# Minibinder variants against a Listeria BIG2 domain-containing protein

The target was a BIG2 domain-containing protein from Listeria, possibly a single domain of it.

Target sequence: MRNPAPEPSSVTVDNVTKSVEVGSTVNITATVEPPESDQAVTFSTSDTSIATVSGAGVVTGVATGTATITIASKVKSTIKADVTITVTDSE

Its binding site combined strands and loops, rich in small polar and aliphatic side chains, with a few acidic ones. The minibinder faced it with helices 3 and 4.

Starting design: SDLDGLSPMLRRLVLTMIATFRREMPDHRDEVDEFVRNLYRFIRENPPENVMDVLNNGAKAIIAQKKKLSKREYKRFLTVFKKVATILHALAQ

Folding the sequences together gives this model.
Amino acid sequence: MRNPAPEPSSVTVDNVTKSVEVGSTVNITATVEPPESDQAVTFSTSDTSIATVSGAGVVTGVATGTATITIASKVKSTIKADVTITVTDSE
Amino acid sequence: SDLDGLSPMLRRLVLTMIATFRREMPDHRDEVDEFVRNLYRFIRENPPENVMDVLNNGAKAIIAQKKKLSKREYKRFLTVFKKVATILHALAQ
Repeated sequence: MRNPAPEPSSVTVDNVTKSVEVGSTVNITATVEPPESDQAVTFSTSDTSIATVSGAGVVTGVATGTATITIASKVKSTIKADVTITVTDSE
Repeated sequence: SDLDGLSPMLRRLVLTMIATFRREMPDHRDEVDEFVRNLYRFIRENPPENVMDVLNNGAKAIIAQKKKLSKREYKRFLTVFKKVATILHALAQ
């Protein structure tokens, strides 16, 4: 028999800042703490005209600027972390 | 048609995006027509499952046109796209 999974207590991201060029992608890697807890997360963006994000955490750069991607535990949405995306234009 | 595989809600989101661009950019008909062609291509290649997927396809369609647009035209597309995102999120609730 296994004990019930603990509640999520925090979300940890690989980097709190990331850069991406317009038209390119970067991934966000997130871990829910403790590691025995449910690992499901949702992603949202503060500004889709700057950067979009998929349900898998793939960020697409749309226009120069900064946007905040929020990663939240699916089972406890108050447990979350932010990643600041800086979008640059190589043209 | 290009939208046959989409649920009624997803079809409504795509058509609302297109209608919003046509309404907000009447002085850029040719550029919006190309946006629509690119949007349908991306929807075919990456069928959306939710509002964020529809918006991502819209963003890709704008980006695909970036080199053919002046900086002013590109900025106009991004301004309208922000309005589209607000409208589509409201519809998807």

Every verdict on binding came from a prediction about a modelled interface, so neither structures nor outcomes were measured.

## 1. I63L

For the I63L candidate, predicted affinity stayed about level with the starting design. On binder helix 3, leucine rested against target Gly23 and Val62 as isoleucine had, suggesting that either shape suited this pose. The start remained the working design.

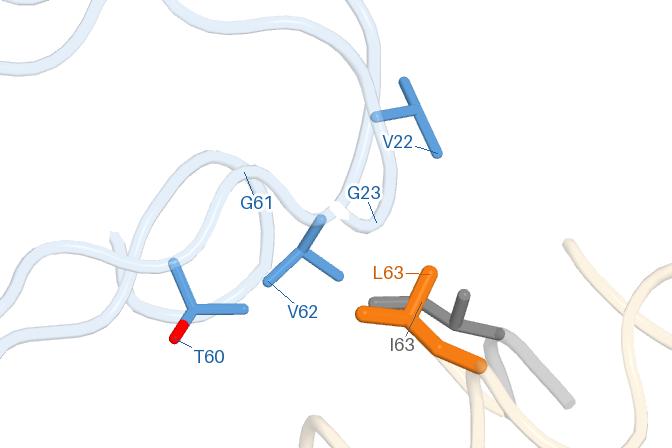
I63L is shown with the old side chain gray, the new one orange, and target residues including Gly23 and Val62 blue. Dashes in these pictures mark polar contacts in a single prediction; some don't hold up in repeat predictions, and the text doesn't count them.

## 2. I63V + F81I

Modelled affinity following I63V + F81I turned out lower. Binder Ile63 had covered target Gly23 and Val62, while Phe81 on helix 4 had covered target Thr48 and Ser49. Shrinking both may have removed too much packing, but the candidate could not be placed reliably. Neither swap was kept.

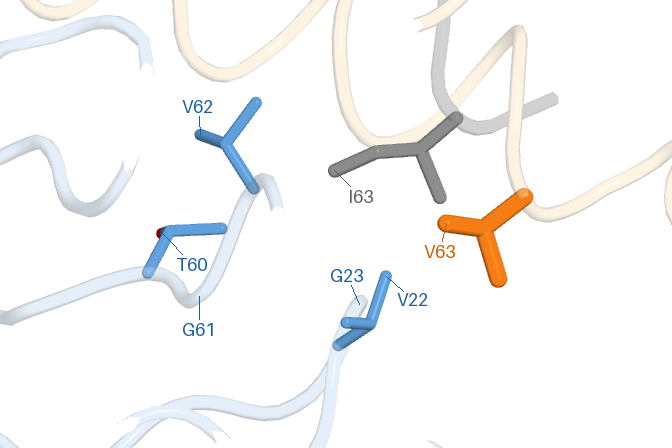
I63V is shown near target Gly23 and Val62.

## 3. N56S + A59W

The computed binding call for N56S + A59W was a loss. On helix 3, Asn56 had hydrogen-bonded to target Thr52, and Ala59 had sat against target Val62. Serine may have been too short, or tryptophan too bulky; no dependable complex emerged to tell. Both were dropped.

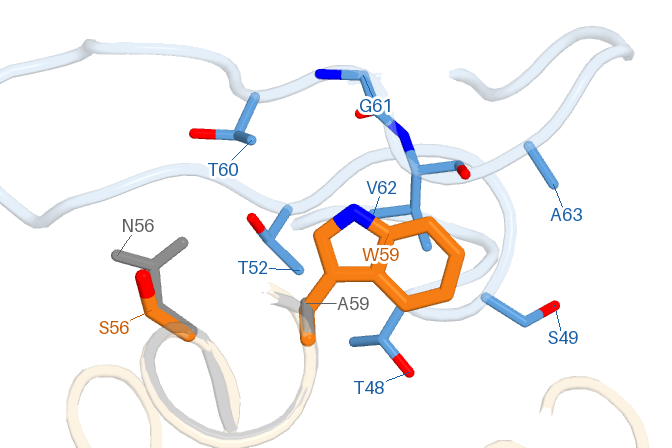
N56S + A59W is overlaid on the earlier pose beside target Thr52 and Val62.

## 4. F81L + K82N

What F81L + K82N did was reduce predicted binding. Binder Phe81 had lain against target Thr48 and Ser49, and binder Lys82 had formed a salt bridge with target Asp47. The new pose was uncertain, and losing either the ring or the charge could have mattered. The working design stood.

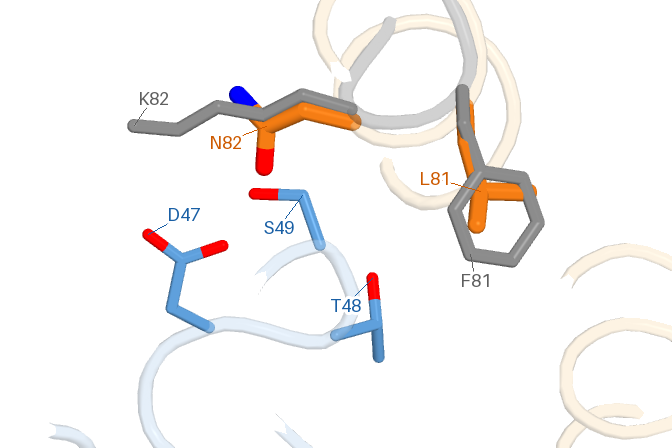
F81L + K82N is overlaid on the earlier pose beside target Asp47, Thr48 and Ser49.

## 5. L55I + L78T

With L55I + L78T, predicted affinity rose sharply. Leu55 on helix 3 had pressed against target Thr48, and Leu78 on helix 4 against target Ala63; their replacements only grazed the surface. Binder Met52 gained packing against target Val53 and Ser54, binder Phe81 traded target Ser49 for Thr52, and binder Ile63 lost target Val62.

Replacing the leucines may have let the helices settle better, though neither swap could be credited alone. Both entered the working design.

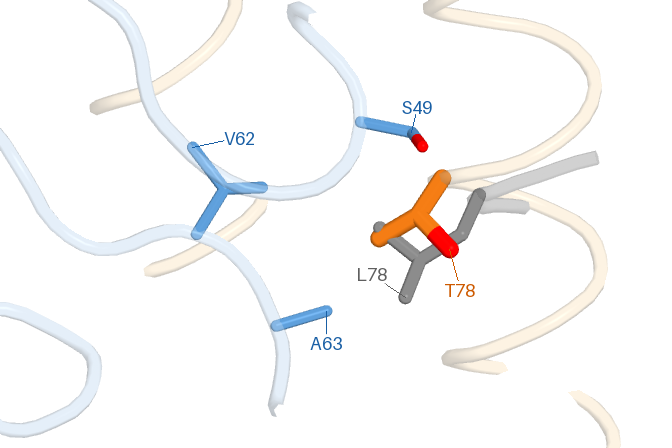
L78T is shown with target Ser49, Val62 and Ala63.

## 6. I55L + N56T

Expected affinity after I55L + N56T came out lower. Binder position 55 remained at the fringe, and Thr56 preserved asparagine's hydrogen bond to target Thr52. Binder Asp53 gained a bond to the backbone of target Gly55, but binder Lys82 lost its packing against target Asp47 and Ser49, possibly the greater cost. The pair was set aside.

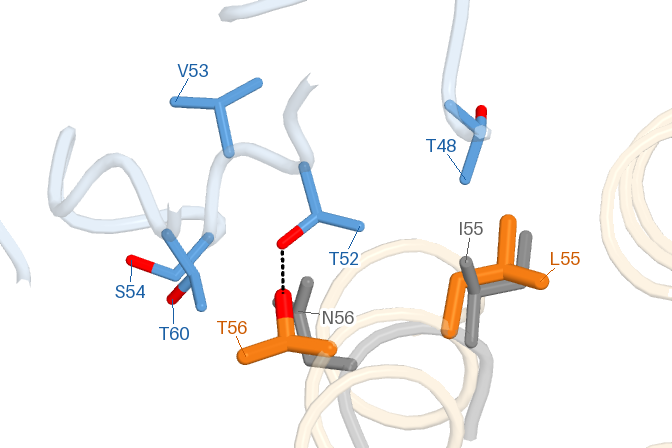
I55L + N56T is shown with target Thr48 and Thr52.

## 7. M52N + K66R

The predicted binding call for M52N + K66R was essentially no change. On helix 3, Asn52 replaced methionine's packing on target Val53 with hydrogen bonds to the backbone of target Phe43 and Val53. Binder Arg66 retained lysine's contact with target Val22 and its salt bridge to Asp89. Further hydrogen bonds appeared nearby without evident benefit, and neither swap was adopted.

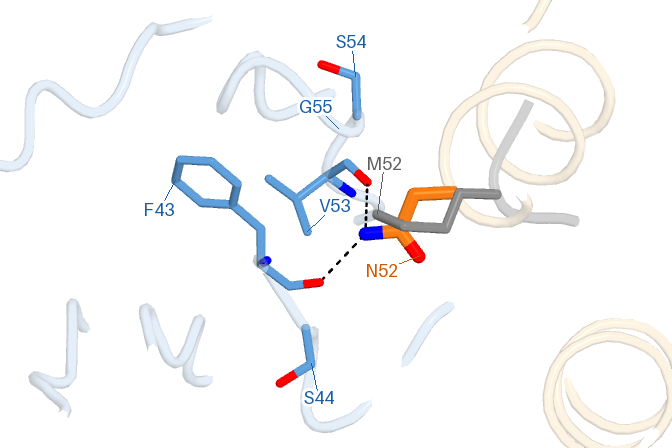
M52N is shown with target Phe43, Val53 and Ser54.

## 8. N56T

What N56T did alone was greatly reduce modelled binding. Binder Asn56 had hydrogen-bonded to Thr52 on a target strand, whereas the shorter, branched threonine merely brushed that area. Losing the bond with nothing in exchange plausibly explained the drop. The working design kept asparagine.

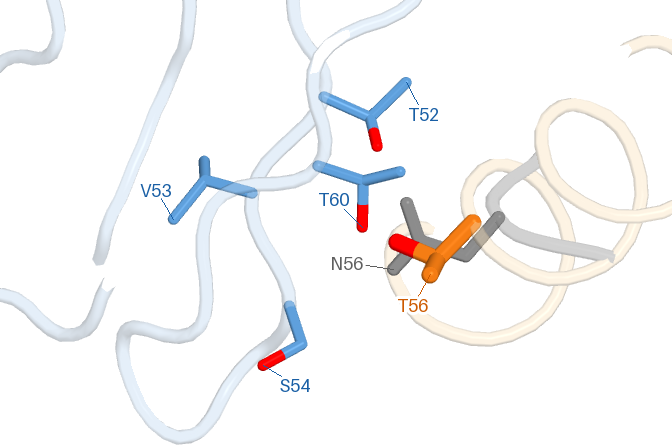
N56T is shown with target Thr52, Val53, Ser54 and Thr60.

## 9. M52N + N56T

For M52N + N56T, predicted affinity rose above that of the working design. Binder Thr56 again gave up the bond to target Thr52. However, binder Asn52 bonded to the backbone of target Phe43 and Val53, which methionine had not done. Binder Asp53 also bonded to the backbone of target Gly55, and binder Ala59 met target Thr52.

Threonine's effect therefore seemed to depend on its neighbours, perhaps because Asn52 supplied another anchor. Both swaps were carried forward.

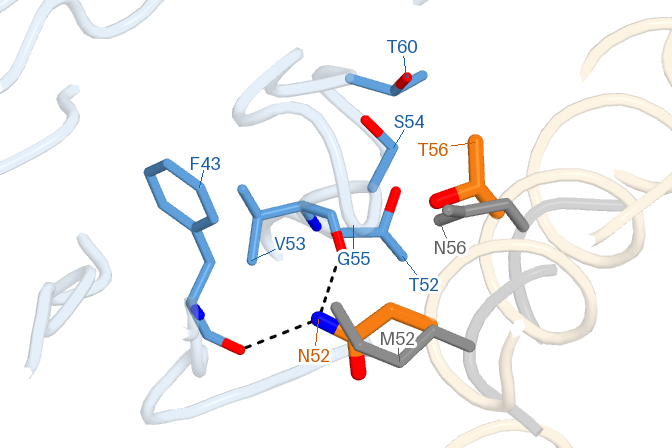
M52N + N56T is shown with target Phe43, Thr52 and Val53.

## 10. I63L

Computed affinity following I63L turned out far lower. Binder Ile63 had rested on target Gly23, and the leucine candidate found no reliable placement. The same swap had been neutral in candidate 1, so the intervening changes may have made this spot more sensitive to shape. Isoleucine stayed.

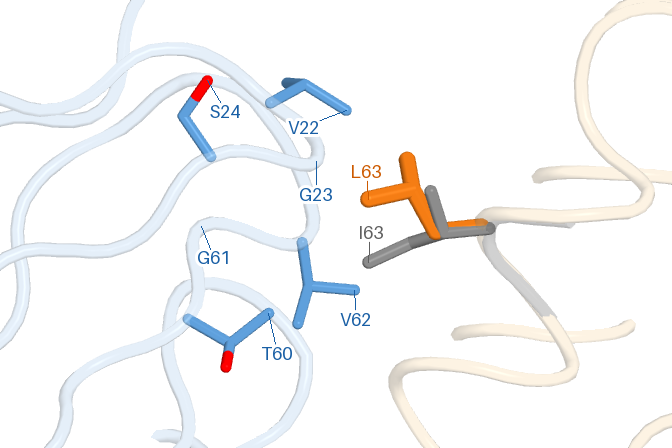
I63L is overlaid on the earlier pose near target Gly23 and Val62.

## 11. K66R

The modelled binding call for K66R was a gain. Like lysine, arginine on helix 3 lay against target Val22 and paired with target Asp89, so the contacts did not explain the difference. Its broader charged group may have suited the carboxylate better.

The swap joined the working design, which now differed from candidate 7 only by N56T. That suggested threonine was an asset once Asn52 and Arg66 were present.

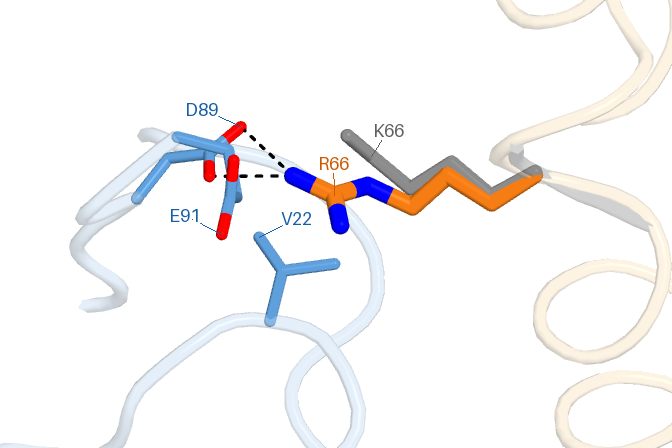
K66R is shown with target Val22, Asp89 and Glu91.

## 12. I63E + K82Y

What I63E + K82Y did was cut predicted binding sharply. One swap put a charge where binder Ile63 had covered target Gly23; the other removed the positive partner of target Asp47. Either could have hurt against this acidic target, but the new contacts were too uncertain to read. Both were dropped.

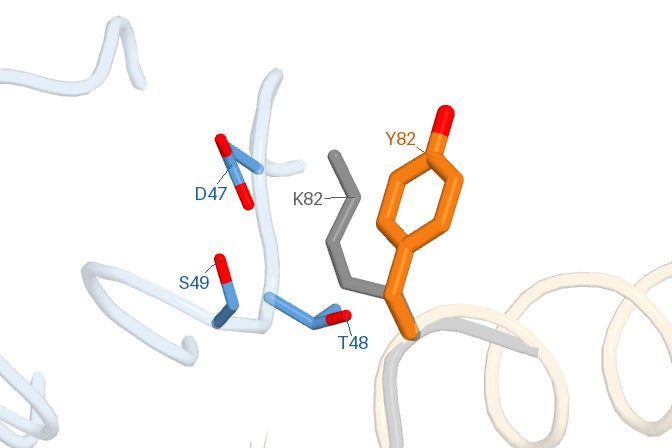
K82Y is overlaid on the earlier pose beside target Asp47 and Ser49.

## 13. A59T + K82Q

With A59T + K82Q, expected affinity fell steeply. Binder Thr59 kept alanine's packing on target Thr52, added a hydrogen bond to it and reached target Thr60. Binder Gln82 exchanged the salt bridge for hydrogen bonds to target Asp47 and Ser49, while binder Phe81 lost its packing on target Thr48 and Thr52. The new bonds apparently could not repay those losses, and neither swap was kept.

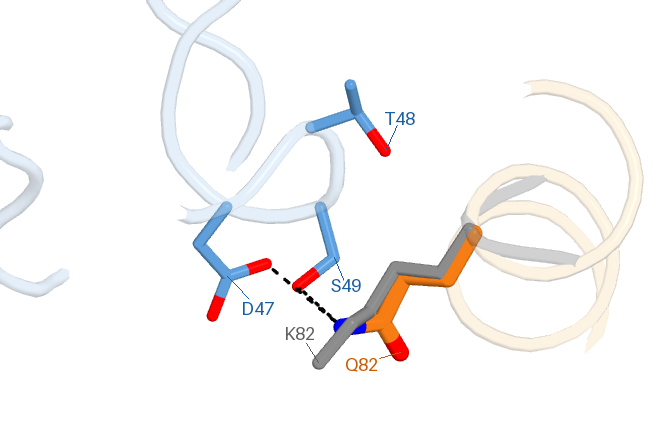
K82Q is shown with target Asp47, Thr48 and Ser49.

## 14. D53L + T78A

Predicted affinity after D53L + T78A came out much lower. Binder Asp53 had bonded to the backbone of target Gly55, and binder Thr78 had by now settled against target Ser49. Leucine's side chain cannot hydrogen-bond and alanine offers less surface, so either might have contributed. No trustworthy pose emerged, and the working design stood.

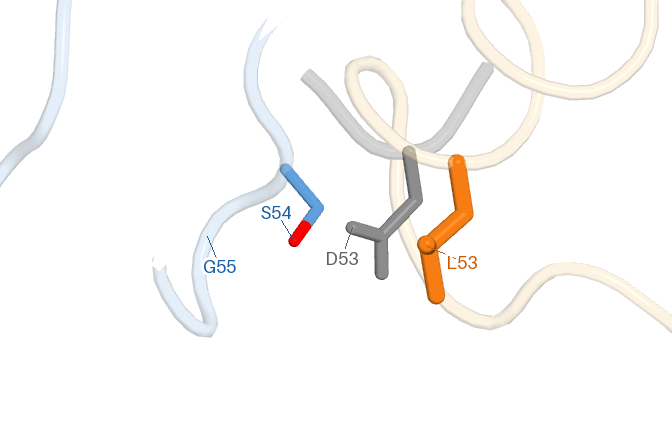
D53L is shown with target Ser54 and Gly55.

## 15. I55Q

The computed binding call for I55Q was about no change. Glutamine on helix 3 only skimmed target Thr48 and Thr52, as isoleucine had, which probably explained why a polar side chain was tolerated. Isoleucine was retained.

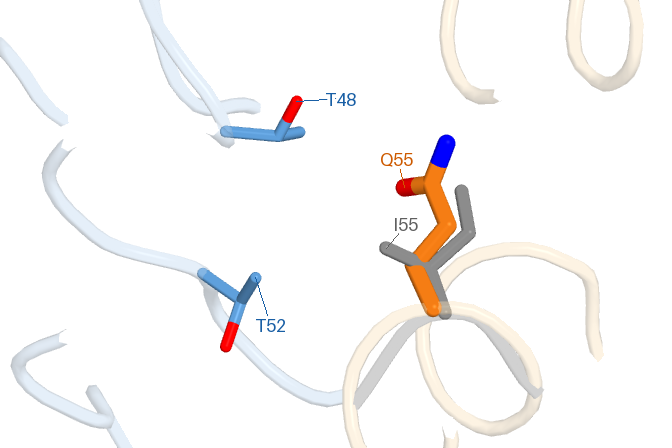
I55Q is shown with target Thr48 and Thr52.

## 16. A59M + R66K

What A59M + R66K did was weaken predicted binding greatly. Binder Ala59 had fitted against target Thr52, where methionine may have lacked room, and R66K undid the favorable swap opposite target Asp89. The complex could not be modelled with confidence, and both swaps were discarded.

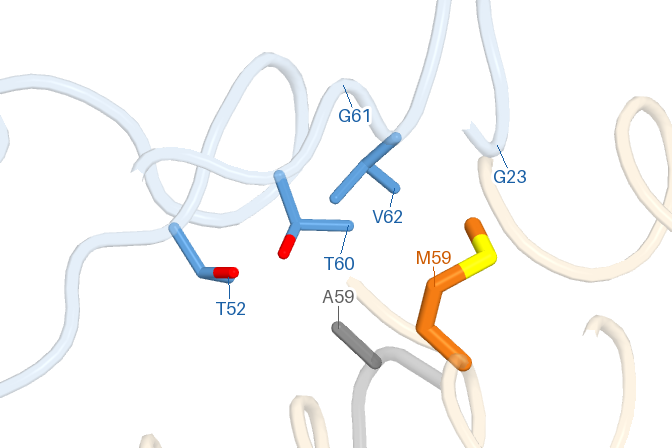
A59M is shown near target Thr52, Thr60 and Val62.

## The resulting design

Candidate 11 was the best overall, carrying M52N + L55I + N56T + K66R + L78T. It had a confidently modelled interface and was predicted to bind far better than the start.

Final sequence: SDLDGLSPMLRRLVLTMIATFRREMPDHRDEVDEFVRNLYRFIRENPPENVNDVITNGAKAIIAQRKKLSKREYKRFTTVFKKVATILHALAQ

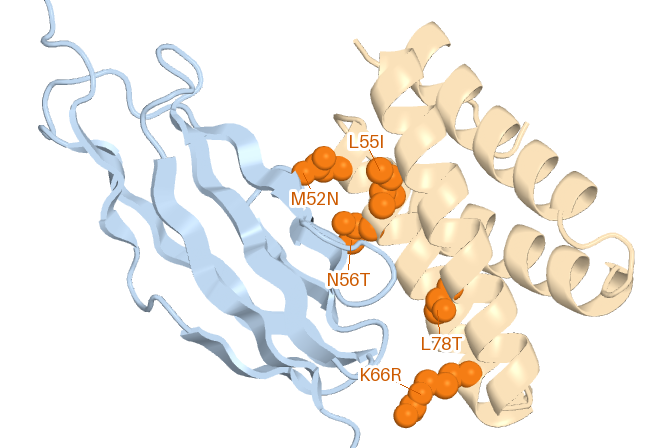
The whole final complex is shown with the target pale blue, the binder pale orange, and side chains differing from the start as orange spheres.

## What the target wanted

The predictions favored positive side chains opposite the target's loop aspartates: binder Arg66 for target Asp89, and binder Lys82 for target Asp47. They also favored short polar groups that could reach the target backbone, with binder Asn52 bonding to target Phe43 and Val53, and binder Asp53 to target Gly55. Binder Tyr74 bonded to the backbone of target Val62 but was never varied.

For packing, the preferred binder had a small Ala59 against target Thr52, a branched Ile63 over target Gly23, a compact Thr78 on target Ser49, and an aromatic Phe81 across target Thr48 and Thr52. Binder position 55 accepted either isoleucine or glutamine.

On the binder, the predictions argued against Thr56 without Asn52, and against Leu63 once the interface had shifted. Enlarging Ala59, shrinking Phe81 or removing the charge of Lys82 also accompanied predicted losses, although each was tested only alongside another swap.